# Substitutions in a minibinder against a Streptomyces ATP/GTP-binding protein

The starting design is an 89-residue minibinder that lays its strands and loops against a mostly loop-built surface of an ATP/GTP-binding protein from Streptomyces. All structures and effects on binding here come from computational prediction, not lab measurement.

Target: MCTVKKLDPQPPEGSMYWKGKSPEDGGAVYERSCRTGPGTTPVYTYFVADEAANVPAVDPAEVAQQAVAKMQLSGPDIASPRANGKYVVGVPMWMWVNTSPTTFGPNSASATAGGVTVLATARVTKIVWAMGDGSAVTCNGAGTPYAASDGVQESPTCGHTYVRTSASQTGGRFTVTATSTWTVDWQVNGGGESGQLVETRQSQMQVAIGEVQVVR

Starting design: MKEVIEFLKSLGLDPKPRKHRTEKGEIDAVEIEVHSKDGKSAEAMLIAPMNEEETHFNVIVFTPEGQPEKELSKEELFQYIEDTVRLLQ

This is the structural model for those sequences.
Amino acid sequence: MCTVKKLDPQPPEGSMYWKGKSPEDGGAVYERSCRTGPGTTPVYTYFVADEAANVPAVDPAEVAQQAVAKMQLSGPDIASPRANGKYVVGVPMWMWVNTSPTTFGPNSASATAGGVTVLATARVTKIVWAMGDGSAVTCNGAGTPYAASDGVQESPTCGHTYVRTSASQTGGRFTVTATSTWTVDWQVNGGGESGQLVETRQSQMQVAIGEVQVVR
Amino acid sequence: MKEVIEFLKSLGLDPKPRKHRTEKGEIDAVEIEVHSKDGKSAEAMLIAPMNEEETHFNVIVFTPEGQPEKELSKEELFQYIEDTVRLLQ
């Protein structure tokens, strides 16, 4: 159960309690105090709101997490590299993912608790690829599907060129881990409080990296 | 690679010399693309000799699903390229 009060005195402009907003915008800083049960220590949250009447008694961030749970967000749907594919040292690999609401977004959902409805919208804002050879590649999107007309060039958006084979790895394969960052923007219906959540999800696969044979 | 390049040109292809990076250094290779008549499909590949005598070759085929490689004798290489051209064109 939560209680809310307007801070008195108000924090000075520029204080971290303003969350980058200004008192000139017409808002005020409030404190939300929430307990999980009698005799527990309260958790305090600070936020900016225009009027006390628009401040919900429940923590809207918790309602936003309920909305996110409905989305069933998951790790990237890796389209390249392929688990049964073979790849070659010195040849640029193009990494890309299939897109869907649960693996890449956008995805949206709402939830209602304590008379408060929160709308949340989630999307993947980056994917970090740990390539298994000690390198990592940060890609800001889904990557670009390779087509034969692209020839032997690097991906314009998301790629990696191995410099050694995977022969020394357990099972003869590098483990590739793609970690997506989900950015979730949420807002209380009716224009009160808003905020952002960040979550990560992972997918893994193993890839065999060989090289051409040169017999001297 | 002179013989291979001349053969590829004889089929109307545009072979492009390329330095290919391996764990031990660079080797000379040739890149080609074989396009269909309608231009809607292609096969891209890299051809590298396996020995100084150029009797055997690695062919790396570039696909959305990976980079499968073939080891072909010179005769098998020429037949493979002819078959690819015939199929697409």

Many of the binder's hydrogen bonds go to the target's backbone: H20 reaches target V89, E23 reaches target T165, R18 and E31 reach target V152, N58 reaches target Q213, and Q67 reaches into the target's K86–P92 loop. Alongside them, binder I60 rests on target V88 and V212, while binder F62 and P64 cover the area around target Y146.

Each step modifies the best binder so far, which I'll call the working design. Substitutions are always in the binder.

## Step 1: E31->D + I60->Q

E31 touches target V152 and hydrogen-bonds to its backbone, and I60 sits against target V88 and V212. With both substitutions included, the binder is predicted to track the working design closely.

The shorter D31 loses the hydrogen bond and Q60 loses target V88. Gains elsewhere, including a salt bridge from binder E65 to target R82, may compensate. Neither substitution is kept.

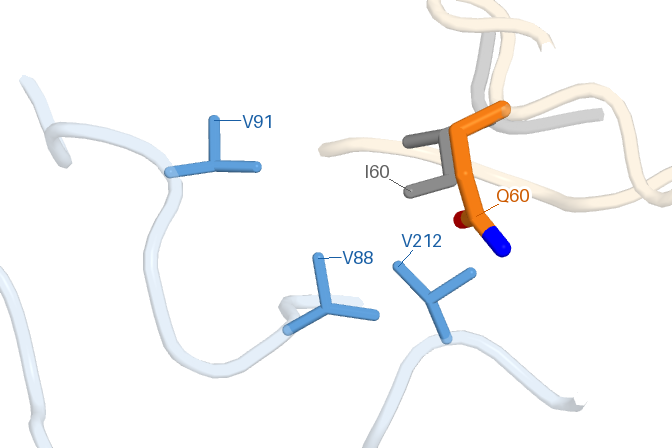
I60->Q beside target V88, V91 and V212, with the old side chain gray, the new one orange and target residues blue. Here and below, any dashes link polar atoms that lie close in one sampled model; a bond that most other predictions lack is treated as absent in the text.

## Step 2: E23->R + Q67->D

E23 lies against target R164 and hydrogen-bonds with target T165 and E211. Q67 bonds to the target backbone at K86, V88 and P92, and touches target Y87 and V91. Put simply, the pair makes the modelled binder stick far less tightly.

The variant cannot be placed reliably and is dropped. Arginine may be repelled by target R164 and aspartate may be too short for glutamine's bonds, but their effects can't be separated.

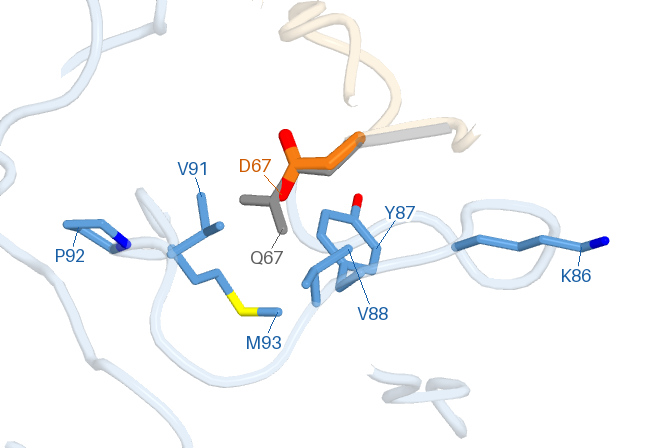
Q67->D at the target loop from K86 to M93.

## Step 3: E71->H

E71, on strand 5, only grazes target Q213. Set against the working design, the histidine variant comes out ahead in predicted binding.

H71 now packs against target Q213, and binder T22 picks up target E211. The ring probably offers a better packing surface, and removing a negative charge may help near that target glutamate. H71 is carried forward.

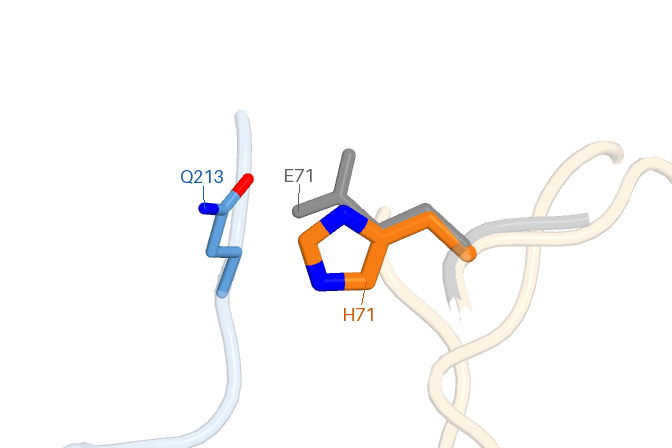
E71->H next to target Q213.

## Step 4: H20->V + Q67->L

H20, on strand 1, bonds to the backbone of target V89 and touches target G90 and V212, while Q67 holds the target's K86–P92 loop. Introducing these two substitutions sharply decreases predicted affinity.

No trustworthy binding arrangement emerges. Neither new side chain can hydrogen-bond, which likely leaves target backbone groups without partners, though either substitution could dominate. Both are discarded.

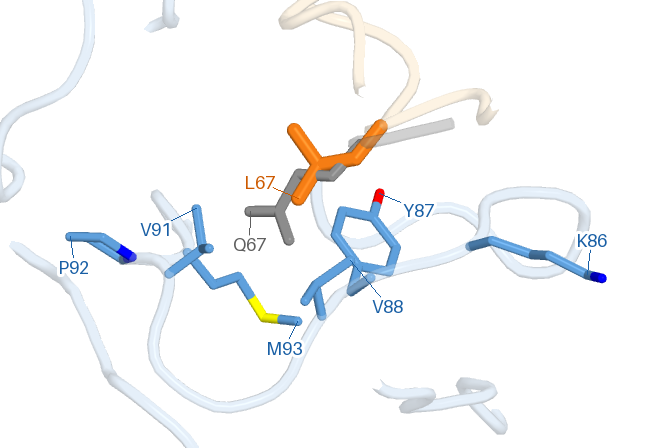
Q67->L with target K86, Y87, V88, V91, P92 and M93.

## Step 5: A44->Y

A44, on strand 3, sits against target G151. Engineered into the working design, tyrosine here is predicted to loosen binding greatly.

Y44 still meets target G151, but binder P64 loses target W96 and binder Q67 loses its bond to target P92. A glycine lets the binder approach closely, so a large ring plausibly wedges the surfaces apart. A44 stays.

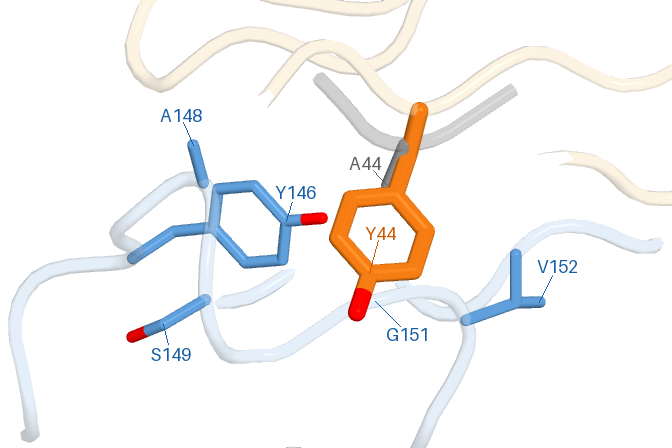
A44->Y among target Y146, A148, S149, G151 and V152.

## Step 6: E23->Y + E52->D

Both are loop positions: E23 engages target R164, T165 and E211, whereas E52 has no consistent partner. Swap in this pair and the design ends up a much weaker binder in the prediction.

Y23 merely brushes target E211. D52 gains a salt bridge with target R216, apparently too little to offset the hydrogen bonds lost at position 23. The pair is dropped.

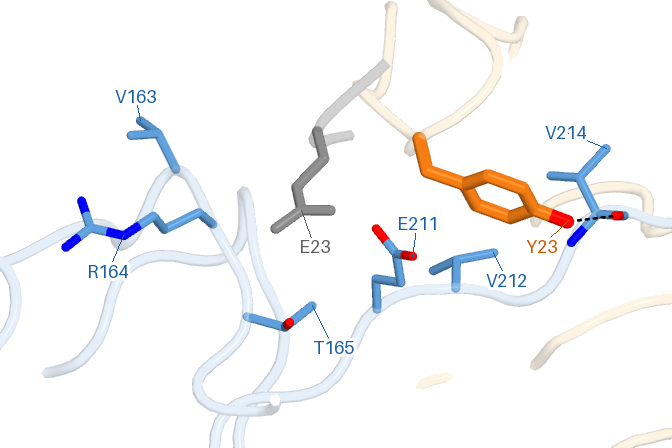
E23->Y near target R164, T165, E211 and V214.

## Step 7: N58->Q + Y80->F

N58, on strand 4, contacts target V212 and Q213 and bonds to the latter's backbone. Y80, in helix 2, makes no lasting target contact. As long as both substitutions are present, the binder is expected to fall far short of the working design.

Q58 keeps the hydrogen bond, but it and binder H71 stop packing against target Q213. F80 remains off the interface. The longer amide may shift the fit, or the missing hydroxyl may affect the binder's fold. Neither is kept.

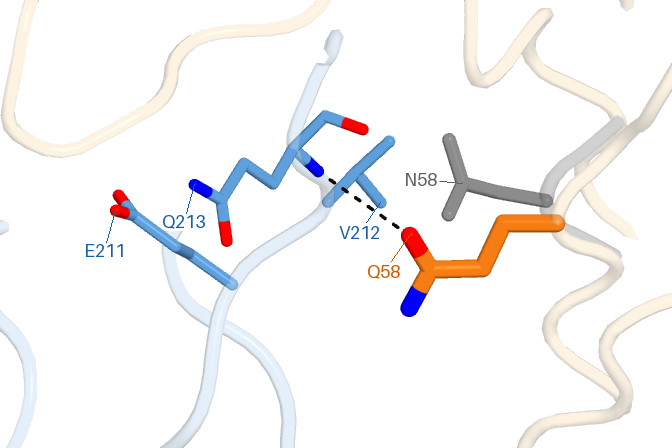
N58->Q alongside target E211, V212 and Q213.

## Step 8: P64->V

P64 sits in a loop against target W96 and Y146. In short, valine makes the modelled binder hold on less tightly.

V64 retains only target Y146, and binder E65 loses its backbone hydrogen bond to target Y87. Proline stacks well on aromatic rings and stiffens loops, and both properties may matter here. P64 stays.

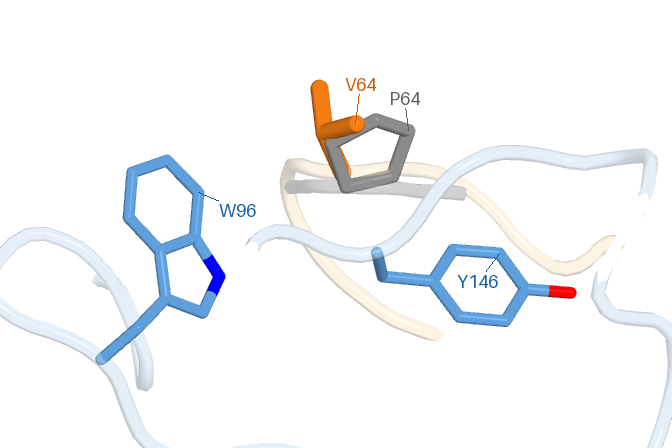
P64->V with target W96 and Y146.

## Step 9: N58->Q + H71->S

N58 and H71 both lean on target Q213, and N58 also touches target V212. In computed binding, this pair underperforms the working design.

Q58 again keeps its bond to the backbone of target Q213 while losing the packing, and S71 finds no stable partner. Poorer coverage of that target residue is a reasonable explanation, although neither substitution is isolated. Both are set aside.

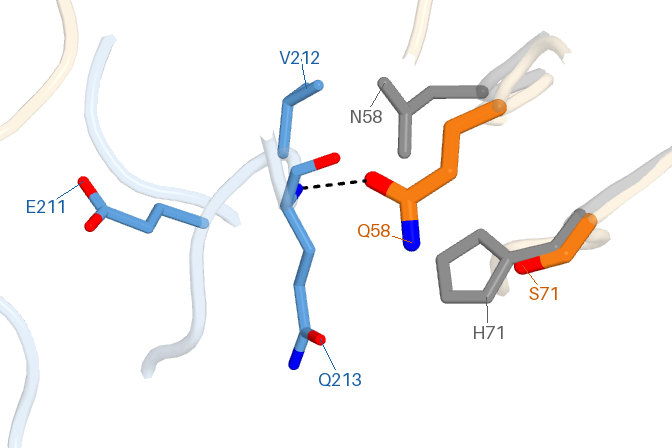
N58->Q + H71->S by target E211, V212 and Q213.

## Step 10: E23->Y

This time E23, with its contacts to target R164, T165 and E211, changes alone. Introducing tyrosine lowers predicted affinity by a wide margin.

Y23 rests on target E211 but gives up both hydrogen bonds and the contact with target R164. The ring probably cannot fit where the slender glutamate does, which could also account for step 6. E23 stays.

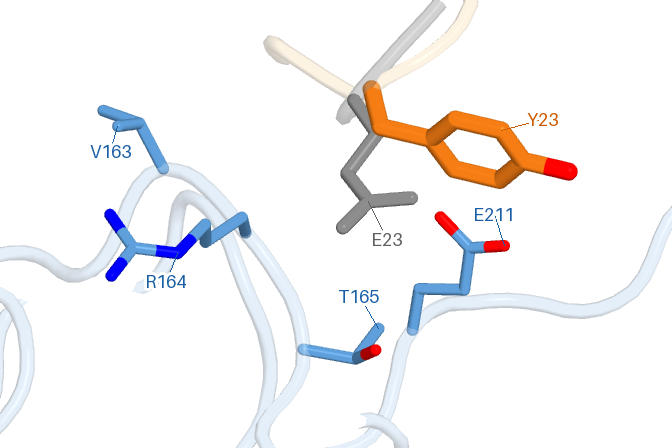
E23->Y with target V163, R164, T165 and E211.

## Step 11: A44->V

A44 presents just a methyl group to target G151. Built into the working design, valine loosens modelled binding.

V44 touches target A148 as well as G151, so extra contact need not mean a better fit. With valine costing less than tyrosine, the likely problem is limited room. Alanine is retained.

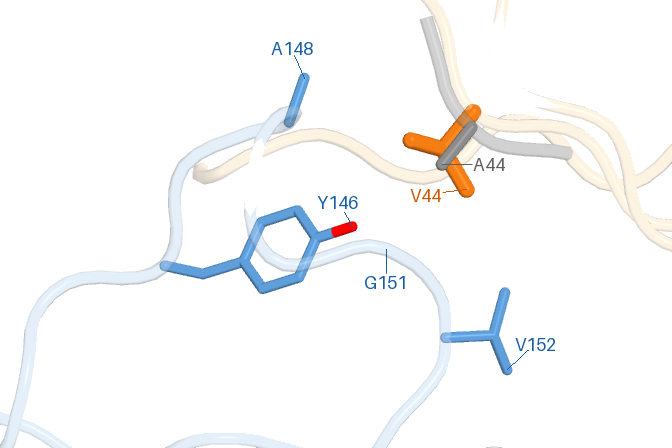
A44->V facing target Y146, A148, G151 and V152.

## Step 12: E33->I

E33, on strand 2, also lies against target G151. Swap in isoleucine and you get a stronger predicted binder.

I33 covers target S149 as well as G151. A β-branched residue suits a strand, and a nonpolar one probably avoids the cost of stripping water from a carboxylate against this uncharged patch. I33 joins the working design.

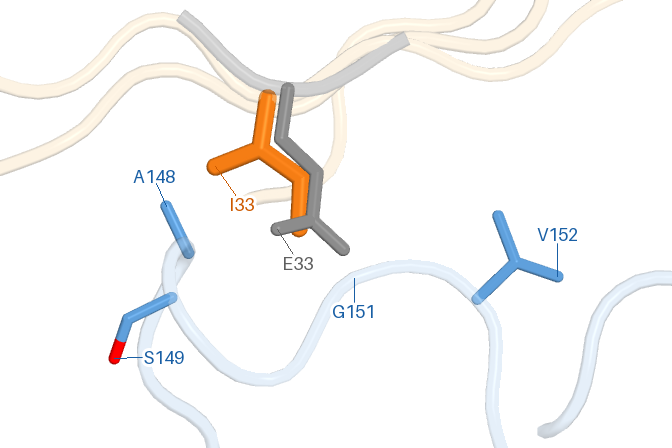
E33->I near target A148, S149, G151 and V152.

## Step 13: E23->Q

E23 makes its hydrogen bonds while sitting close to the like charge of target E211. With glutamine in place, the binder is expected to keep pace with the working design.

Q23 preserves both bonds and the contact with target R164, and adds target V89. Shape and hydrogen bonding therefore seem to matter more here than negative charge. The working design keeps E23.

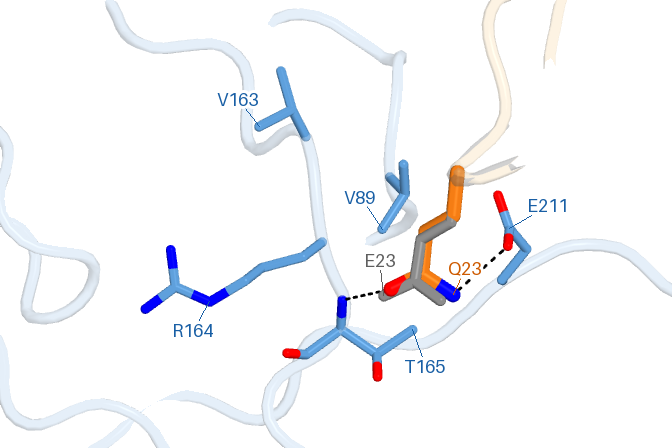
E23->Q amid target V89, R164, T165 and E211.

## Step 14: A42->L + F62->A

A42, on strand 3, meets target A148 and S149, while loop residue F62 spans target V91, Y146, G151 and V152. Put simply, the modelled binder sticks about as before.

L42 keeps the same partners and A62 retains only target Y146. Binder R18, A44 and P64 gain contacts on that patch, perhaps making up for the missing ring. The pair is not adopted.

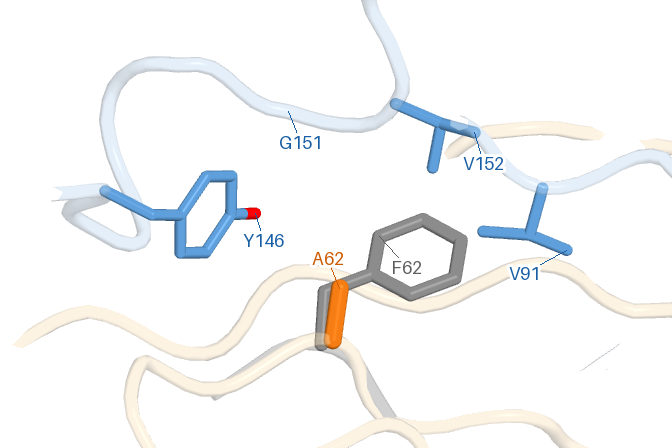
F62->A with target V91, Y146, G151 and V152.

## Step 15: F62->L + E69->I

F62 covers the patch around target Y146, and E69, on strand 5, hardly reaches target E211 and V212. Compared with the working design, this pair performs better in predicted binding.

L62 keeps target Y146, G151 and V152 but releases V91, and I69 settles onto target V88 and V212. Trading a carboxylate near target E211 for hydrophobic packing is a plausible source of the gain, though neither substitution is tested alone. Both are carried forward.

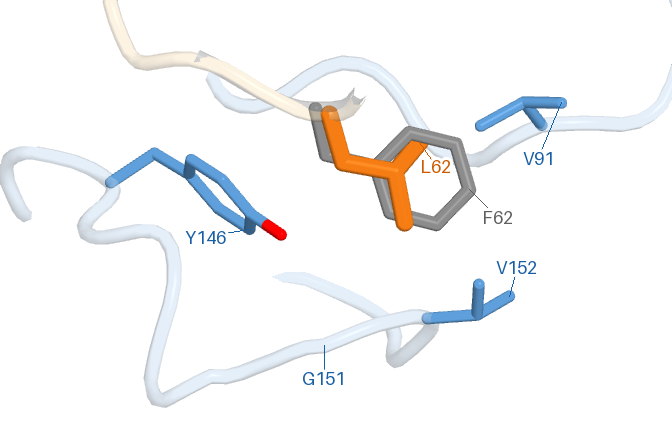
F62->L against target V91, Y146, G151 and V152.

## Step 16: E65->Y

Loop residue E65 now only skims target R82, G85 and Y87. Introducing tyrosine leaves predicted affinity essentially unchanged.

Y65 lies against target R82, a contact that may be too exposed to add much. E65 stays.

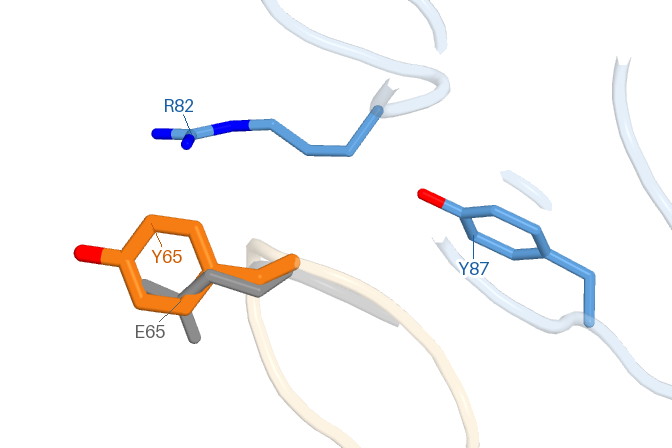
E65->Y beside target R82 and Y87.

## Step 17: L62->V

L62 contacts target Y146, G151 and V152. Placed in the working design, valine roughly preserves computed binding.

V62 reaches only target Y146, while binder R18 engages target V152 and binder I60 picks up target V91. As in step 14, other residues appear to cover for a smaller side chain. L62 is retained.

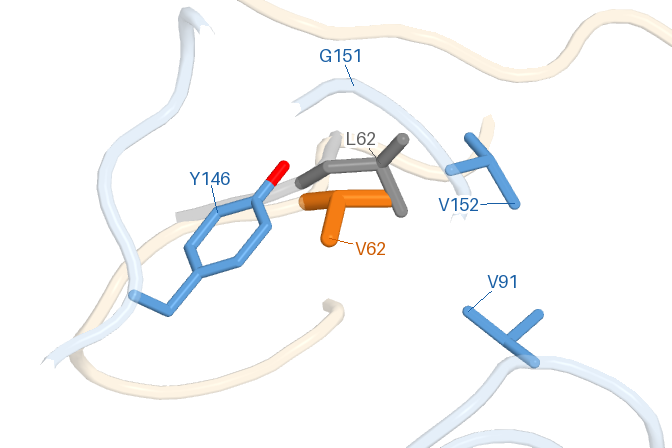
L62->V among target V91, Y146, G151 and V152.

## Step 18: I69->T

I69 rests on target V88 and V212. Swap in threonine and the variant is predicted to bind much like the working design.

T69 makes only glancing contact with target V88. The contacts don't explain why this costs so little, which cautions against crediting step 15 to isoleucine's packing alone. I69 stays.

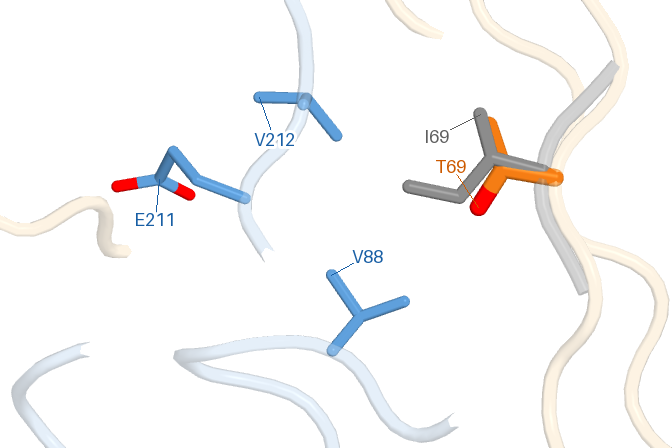
I69->T near target V88, E211 and V212.

## The final design: E33->I + F62->L + E69->I + E71->H

The best design overall is the one from step 15. It is predicted to bind far better than the start, and its interface is modelled with confidence.

Final design: MKEVIEFLKSLGLDPKPRKHRTEKGEIDAVEIIVHSKDGKSAEAMLIAPMNEEETHFNVIVLTPEGQPIKHLSKEELFQYIEDTVRLLQ

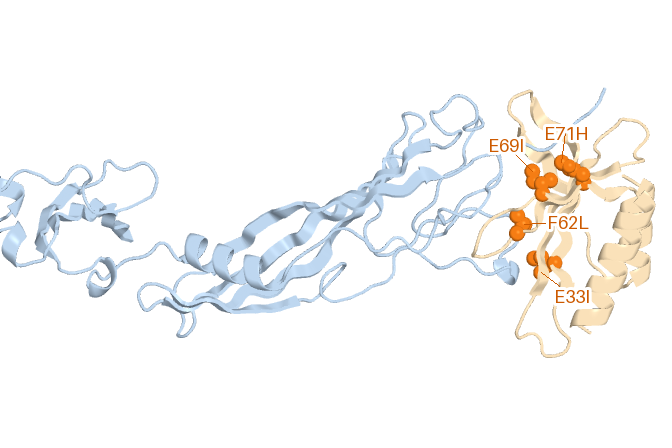
The whole final complex, with the target pale blue, the binder pale orange and side chains that differ from the start as orange spheres.

## What this target wants from a binder

The predictions favor polar side chains that reach the backbone of the target's loops. The clearest case is binder position 23, where glutamate or glutamine works and tyrosine costs heavily. Binder H20, N58 and Q67 also look worth keeping, although each is changed only as part of a pair.

Around these bonds, the predictions favor compact packing: binder I33 against target S149 and G151, a small alanine at 44, proline at 64 against target W96 and Y146, and histidine at 71 near target Q213. Binder L62 and I69 help as a pair, yet each position tolerates a smaller, uncharged residue.

Avoid bulk at binder position 44, replacing the proline at 64 with valine, and trading backbone-binding side chains for hydrophobic ones. In these models, a new contact elsewhere does not make up for disturbing those positions.